Q: The target is a 2'-5' RNA ligase family protein from Microbacterium, and the binder is a nanobody.

Target sequence: MPEPRYGIFLRPDPTLAWAVTQITHALRAQFGLLSSAAFPPHVTIQGSLAITTSVEELEAAVDRAITARPPLLLINTGIRTPDPGIPIDVHTDERGEPNTELQRLAHAIFDAVLPLGVVGDDRLSPRTPQAFHAHLSLASHDLARRPDLYREVRDFVEGLPIVIPSRSFCDTVSLFEFHTERSWYDAWWETLTWRHLRSWTLR

Starting design: QVQLVESGGGLVQPGGSLRLSCAASRSISSFLYMGWYRQAPGKERESVASHTNDGRTKYADSVKGRFTISRDNAKNTVYLQMNSLKPEDTAVYYCTTILDFDGFLSWGQGTQVTVSS

Structure prediction before any mutation:
């Protein structure tokens, strides 16, 4: 069993979360696409993080990073294309300008977890603010490995009678612990399980 | 953070060939997906070719039979061999990969390909 990984996620409000859930589960049922459906609906602030310290130290670092940070309004600017998966883009405002509080949150969490993280592996080390691009995945790694299916899956999603909200008020950051029986370098989604460790309310 | 650097673009006459390279700052053997995309002026960026770690390839209909994607793990480089080039292949070409389990893409800076008589 590989060592666990940690994710620090911004939680979409219930309306966006439900829309994402309906779509990811329809894709699982119709195409066997698991990689997005294996997660709770989320925007990744830090993902696949390996730590060299205790979970308690990680929780404390996140707690300090989000203290006194306000809730966020995310703007859905559409499904990002081109992309080998199907992500809902929530990175900017509707004019394409930076979402300043989102950027500040991502930066603060990066600074807090950097001393706790493993160094030298892009999939284990903390993601830099420059690499951060906020999205919610409807289909990801296993669709990317099946580019022959991309158009059919995309058409299926566009044909679903599911309204994806244009905005999401986000007031919760959550910490998750992830486990897989696979290698983190391949097919990890096939046996992915998770444990919710803690949530924080942004004020 | 993986860095991707495209090279090999240039000016070529119709019917000519170019080989694009995408050099990665880290080993590409662990990349689940490597893709080539292109963007012509005033148009949306579009998929051209892709290669997955399980050996699948995909090509846009407009380039099938003319373009070939390949990788050289020892050199940490992905290639796009472009043959029988046409003026409509004129674009900036980008390579990309997926880094972590949230599907986040990493893009290179691009290399210009110009096909004109």

How does this design sit on the target?

A: Every structure and outcome here comes from computation, with nothing measured. Numbering runs sequentially along each chain and follows no antibody scheme. In the binder's CDR3, Phe101 lies against target Phe39, Gly47, Ser48, Phe178 and Trp188, while its neighbours Asp100 and Asp102 pair with target Arg127. CDR1 meets target Asp122, Arg123 and Tyr185, and CDR2 sits by target Arg145 to Pro147.

Q: What happens in the first trial, p.Ser50Gln + p.Phe101Ser?

A: The pair is predicted to be damaging, so the starting sequence remains the working design. Binder Ser50 only grazes target Pro147, whereas Phe101 packs extensively, making the lost ring the likelier cause. The mutant cannot be placed reliably, however, and neither mutation is isolated.

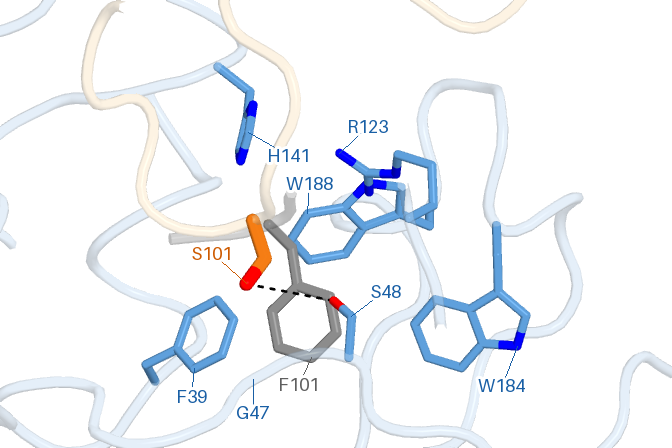
Binder p.Phe101Ser, old side chain gray and new orange, with target residues including Phe39 and Trp188 in blue. Throughout, dashed lines are the polar contacts of just the one model drawn; only those that persist from model to model count as bonds in the text.

Q: And p.Phe104Glu + p.Leu105Phe, in CDR3?

A: Predicted affinity is higher, and both are kept. Binder Phe104 lies against target Arg127, Ala131, His133 and His135; glutamate retains His133 and forms a salt bridge with target Arg80. At binder position 105, phenylalanine keeps target Pro84 and exchanges Asp83 for Ala144. Charge pairing and broader nonpolar packing could each contribute.

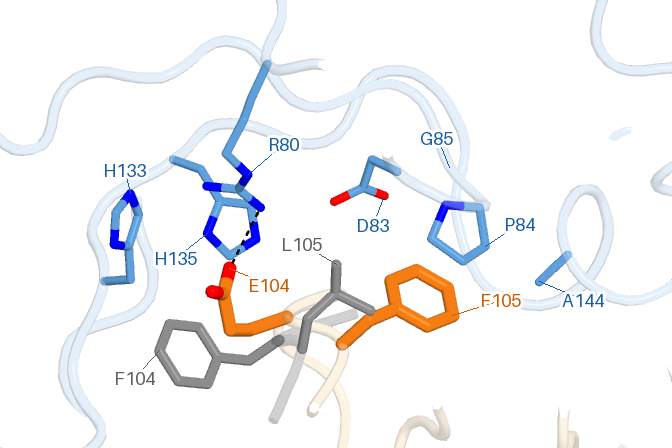
Binder p.Phe104Glu + p.Leu105Phe beside target Arg80, Pro84, His133 and Ala144.

Q: What about p.Ser30Lys + p.Asn53Gly?

A: This is predicted to be advantageous and becomes the working design. In CDR1, Lys30 preserves serine's backbone hydrogen bond to target Arg123 and its contact with Tyr185, adding a salt bridge to target Asp121. In CDR2, Gly53 gives up asparagine's hydrogen bond to the target's Tyr185 backbone. The credit cannot be divided between them.

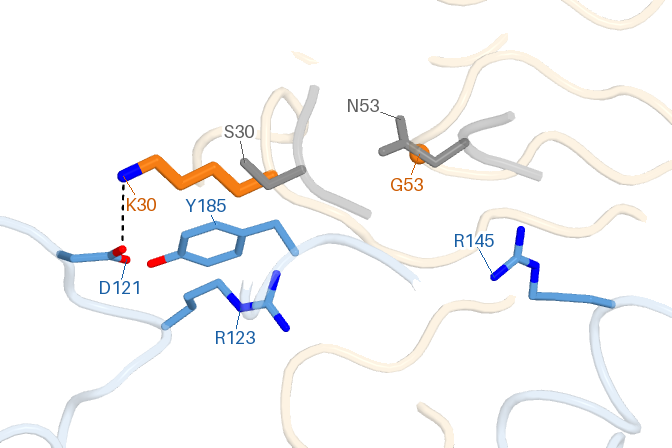
Binder p.Ser30Lys + p.Asn53Gly with target Asp121, Arg123 and Tyr185.

Q: How does p.Tyr33His fare in CDR1?

A: It is inferior by the score, so tyrosine stays. Either ring touches target Ala144, but elsewhere binder Asp100 loses its salt bridge to target Arg127, and hydrogen bonds to target Asp122 and His135 disappear. The smaller, more polar ring may let the nanobody settle differently.

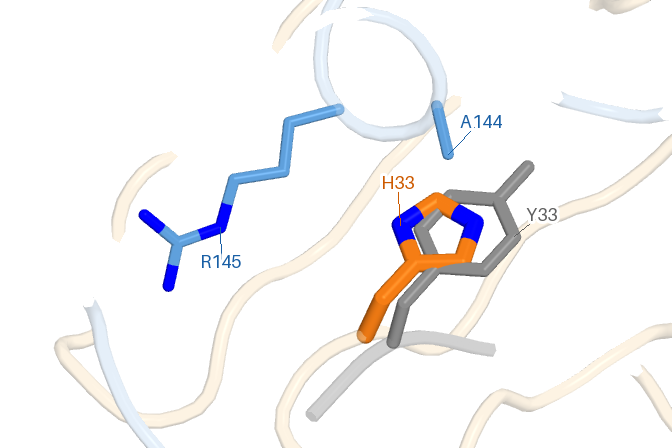
Binder p.Tyr33His near target Ala144 and Arg145.

Q: And p.Thr52Tyr in CDR2?

A: Predicted affinity is lower, and threonine is retained. Tyrosine still rests against target Arg145 and adds a hydrogen bond to its backbone, while binder Asp54 is no longer near the like charge of target Asp186. These seemingly favorable contacts do not explain the result.

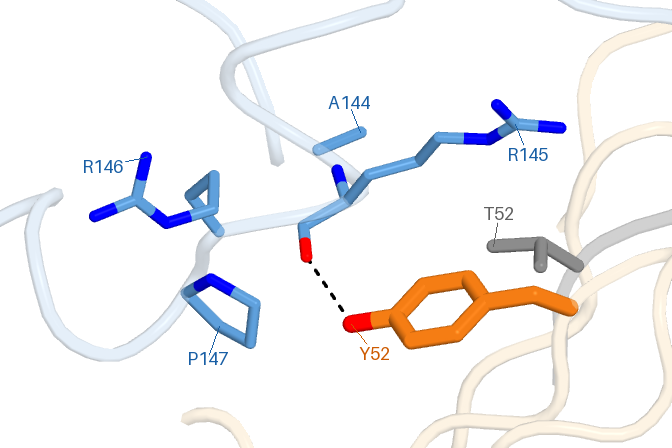
Binder p.Thr52Tyr alongside target Ala144 to Pro147.

Q: What does p.Ile98Phe do in CDR3?

A: It is predicted to be very harmful and is dropped. The ring keeps isoleucine's contact with target His141 and also reaches Ala144, but binder Arg26 and Asp102 lose hydrogen bonds to target Asp122 and His135, respectively. Its bulk may disturb the wider fit.

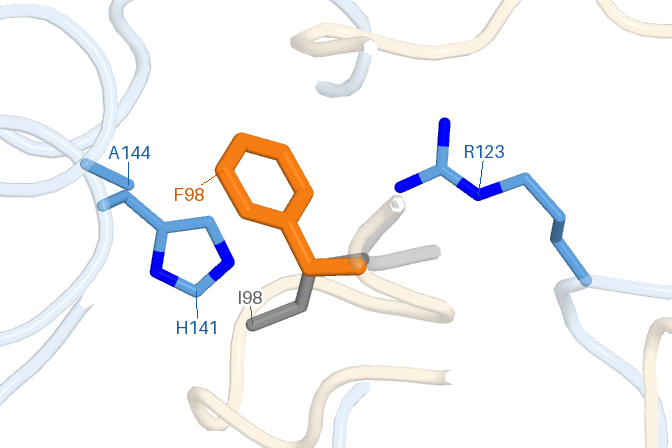
Binder p.Ile98Phe with target Arg123, His141 and Ala144.

Q: What about p.Lys58Tyr in CDR2?

A: The mutation is predicted to be helpful and joins the working design. Lysine puts a positive charge near target Arg146, whereas tyrosine lies against target Pro147 and Asp148. Relief of repulsion and ring packing on proline are plausible reasons. Elsewhere, binder Asp102 trades its salt bridge with target Arg127 for a hydrogen bond to Thr44.

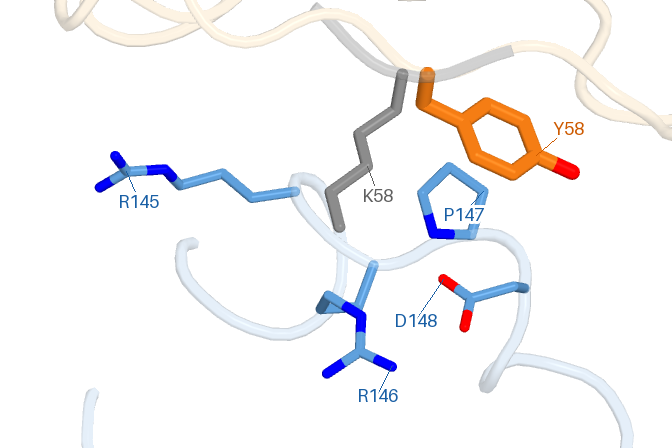
Binder p.Lys58Tyr beside target Arg146, Pro147 and Asp148.

Q: And p.Gly103Phe in CDR3?

A: Predicted affinity is much lower, so glycine remains. Glycine scarcely meets target His135. The ring reaches target Ser140 and His141, but binder Ile98 loses target His141, and binder Asp100 loses its bridge to target Arg127. The added side chain seems to compete with existing contacts.

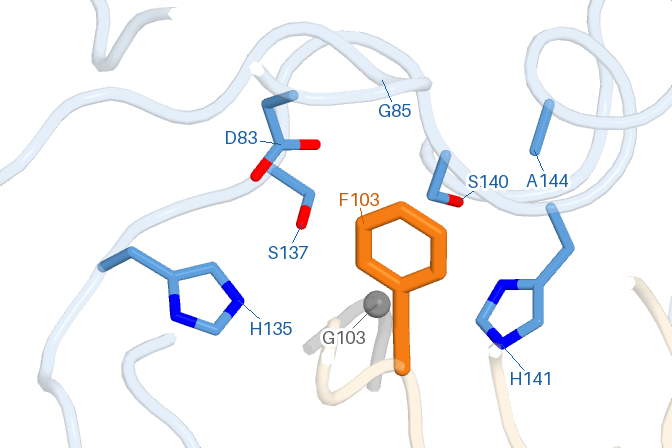
Binder p.Gly103Phe among target His135, Ser140 and His141.

Q: How does the trial of p.Asp100Asn + p.Phe101Ser turn out?

A: It is inferior by the score, and neither mutation is kept. Neutral Asn100 hydrogen-bonds to target Trp188 and the Trp184 backbone, replacing aspartate's links to target Ser48, Arg127 and His141. Binder Ser101 merely brushes the pocket that phenylalanine fills. Losing the charge, the ring or both could be responsible.

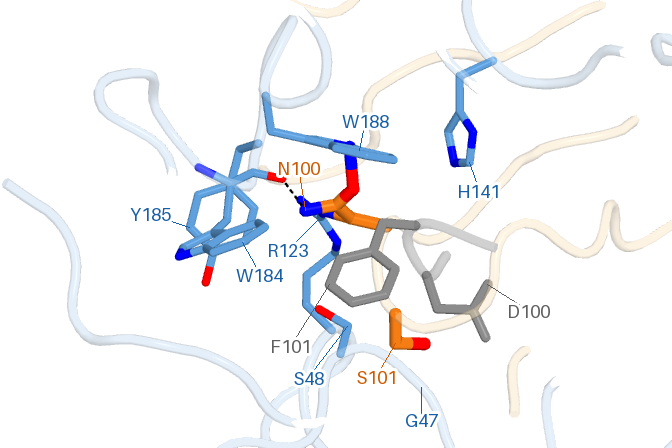
Binder p.Asp100Asn + p.Phe101Ser near target Gly47, Trp184 and Trp188, with the old binder laid onto the new pose.

Q: What does p.Ile98Phe do now that the binder carries Tyr58?

A: It is again predicted to be strongly damaging and is discarded. Phenylalanine adds target Ala144 to the His141 contact as before, and this time binder Glu104 switches its salt bridge from target Arg80 to Arg127. In both backgrounds, the ring appears to shift polar contacts elsewhere.

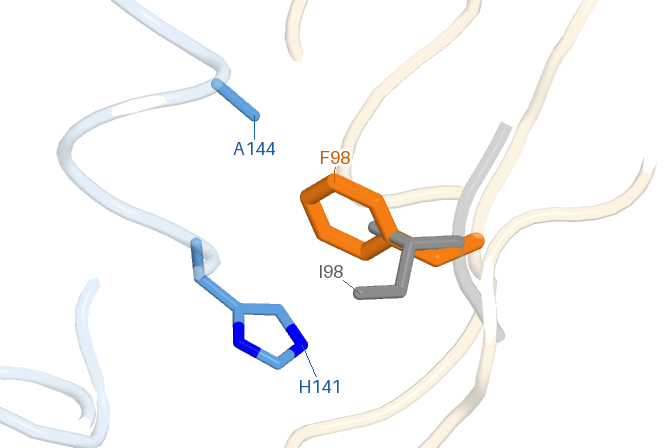
Binder p.Ile98Phe beside target His141 and Ala144.

Q: And p.Ile98Met?

A: Predicted affinity is lower, so isoleucine stays. Methionine also touches target His141, while binder Asp102 swaps its hydrogen bond with target Thr44 for a bridge to Arg127. A flexible chain costs less than a ring, but the site seems to prefer isoleucine's compact, branched shape.

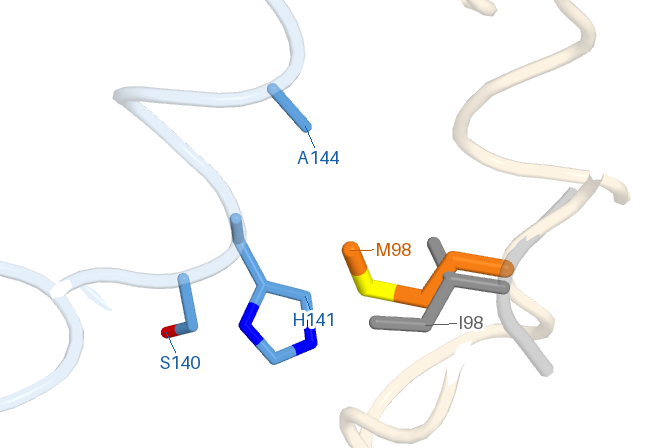
Binder p.Ile98Met with target Ser140, His141 and Ala144.

Q: What about p.Lys30Val in CDR1?

A: It is predicted to be tolerated, with essentially no change, and the working design keeps lysine. Both residues rest on target Tyr185, and Lys30 already lacks its earlier bridge to target Asp121. This suggests that the positive charge is dispensable here.

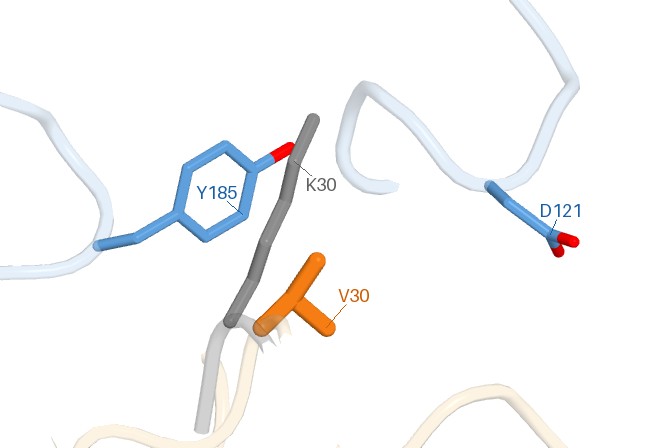
Binder p.Lys30Val near target Asp121 and Tyr185.

Q: How does p.Asp102Tyr fare in CDR3?

A: It is far inferior by the score and is set aside. Tyrosine spreads over target Thr44, Gly47 and Ser48 but lacks aspartate's hydrogen bond to Thr44. Binder Phe101 loses target Gly47, and the salt bridges of binder Asp100 and Glu104 break. The ring probably crowds a spot suited to a small polar group.

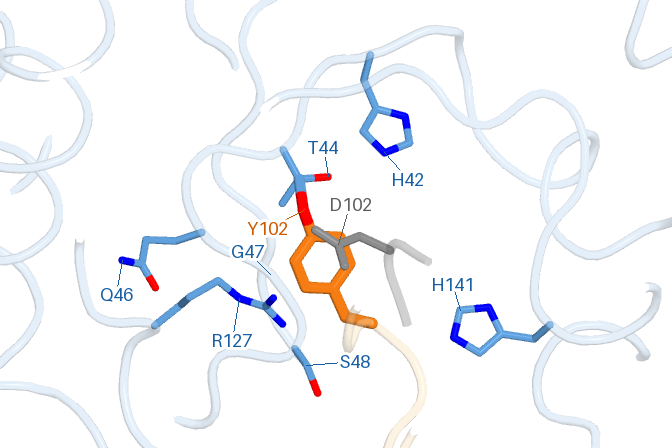
Binder p.Asp102Tyr among target Thr44, Gly47, Ser48 and Arg127.

Q: What happens with p.Thr52Tyr + p.Gly103Phe together?

A: The combination is predicted to be very damaging, and the working design is unchanged. Binder Tyr52 again bonds to the target's Arg145 backbone. Binder Phe103 meets target Gly85, Ser140, His141 and Ala144, while binder Ile98 loses His141 and Glu104 loses target Arg80. Each mutation is also unfavorable alone, the phenylalanine more so.

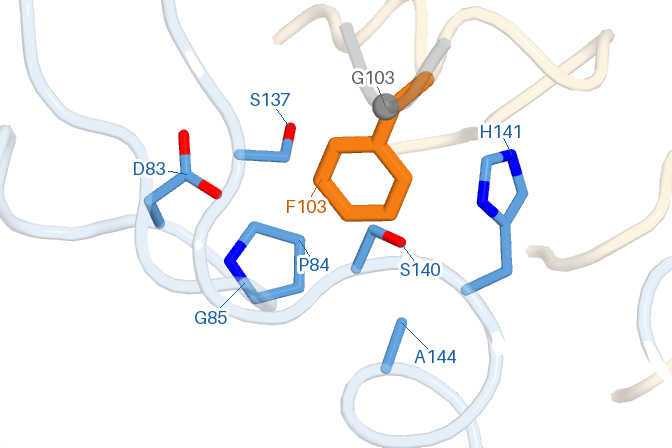
Binder p.Gly103Phe with target Gly85, Ser140, His141 and Ala144.

Q: And p.Leu99Pro + p.Asp100Ser in CDR3?

A: Predicted affinity is far lower, so neither is adopted. Proline retains little of leucine's packing against target Arg123. Serine touches that arginine and keeps the backbone hydrogen bond to target His141, but cannot form a salt bridge with Arg127. Proline may also constrain the loop, though the two effects cannot be separated.

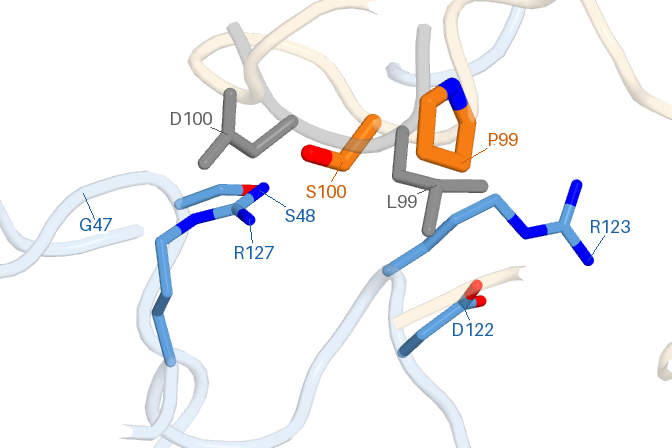
Binder p.Leu99Pro + p.Asp100Ser beside target Ser48, Arg123 and Arg127.

Q: What does p.Gly103Ala do?

A: It is predicted to be harmful, and glycine is retained. In place of glycine's faint contact with target His135, alanine makes a backbone hydrogen bond to target His141, but binder Phe101 loses target Gly47. Since even a methyl group costs something, the loop may need glycine's small size or backbone freedom.

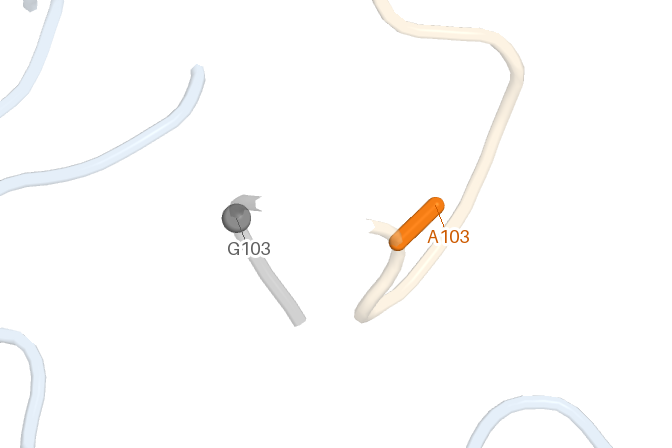
Binder p.Gly103Ala, with the old binder laid onto the new pose.

Q: What about p.Tyr33Arg?

A: It is predicted to be highly damaging, so tyrosine stays. Arginine keeps the contact with target Ala144 and adds a hydrogen bond to its backbone. However, binder Tyr37, Asp100 and Phe101 lose their links to target Pro84, Arg127 and Gly47, respectively. As the histidine result also suggests, tyrosine may help seat the rest of the interface.

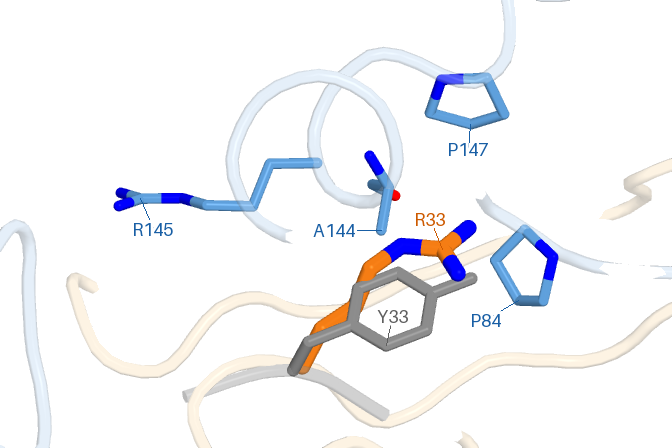
Binder p.Tyr33Arg near target Pro84, Ala144 and Arg145.

Q: Which design is best overall?

A: The working design carrying p.Ser30Lys + p.Asn53Gly + p.Lys58Tyr + p.Phe104Glu + p.Leu105Phe. It is far superior to the start by the score, and its interface is predicted with confidence.

Final sequence: QVQLVESGGGLVQPGGSLRLSCAASRSISKFLYMGWYRQAPGKERESVASHTGDGRTYYADSVKGRFTISRDNAKNTVYLQMNSLKPEDTAVYYCTTILDFDGEFSWGQGTQVTVSS

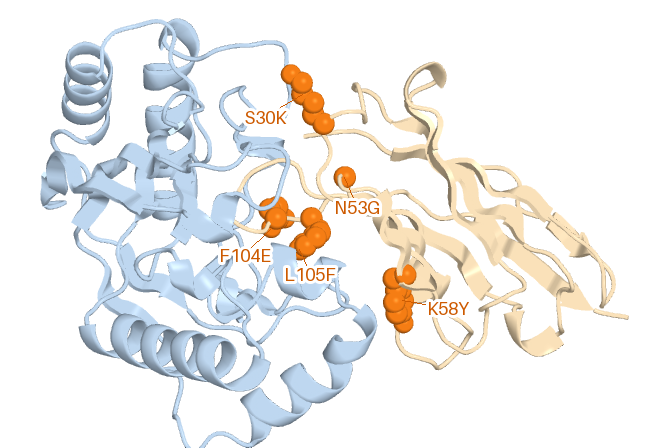
The whole final complex, target pale blue and binder pale orange, with side chains that differ from the start as orange spheres.

Q: So what does this target want from a binder?

A: The predictions favor an interface carried by CDR3. It has branched Ile98 against target His141, Leu99 against target Arg123, and aromatic Phe101 in the pocket lined by target Phe39, Phe178, Trp184 and Trp188. Acidic binder residues at 100, 102 and 104 meet target Arg127, Thr44 and Arg80, respectively, and binder Phe105 covers target Pro84 and Ala144. The evidence for positions 99 to 101, 104 and 105 comes only from paired mutations.

Elsewhere on the binder, they favor tyrosine at 33, threonine at 52, and tyrosine over lysine at 58, beside the target's Arg146 and Pro147. Position 30 accepts lysine or valine. They disfavor a longer or bulkier residue at 98, a ring at 102, and even a small side chain in place of Gly103. On this target, a new local contact often comes at the expense of established packing and salt bridges, and the predictions generally favor preserving those.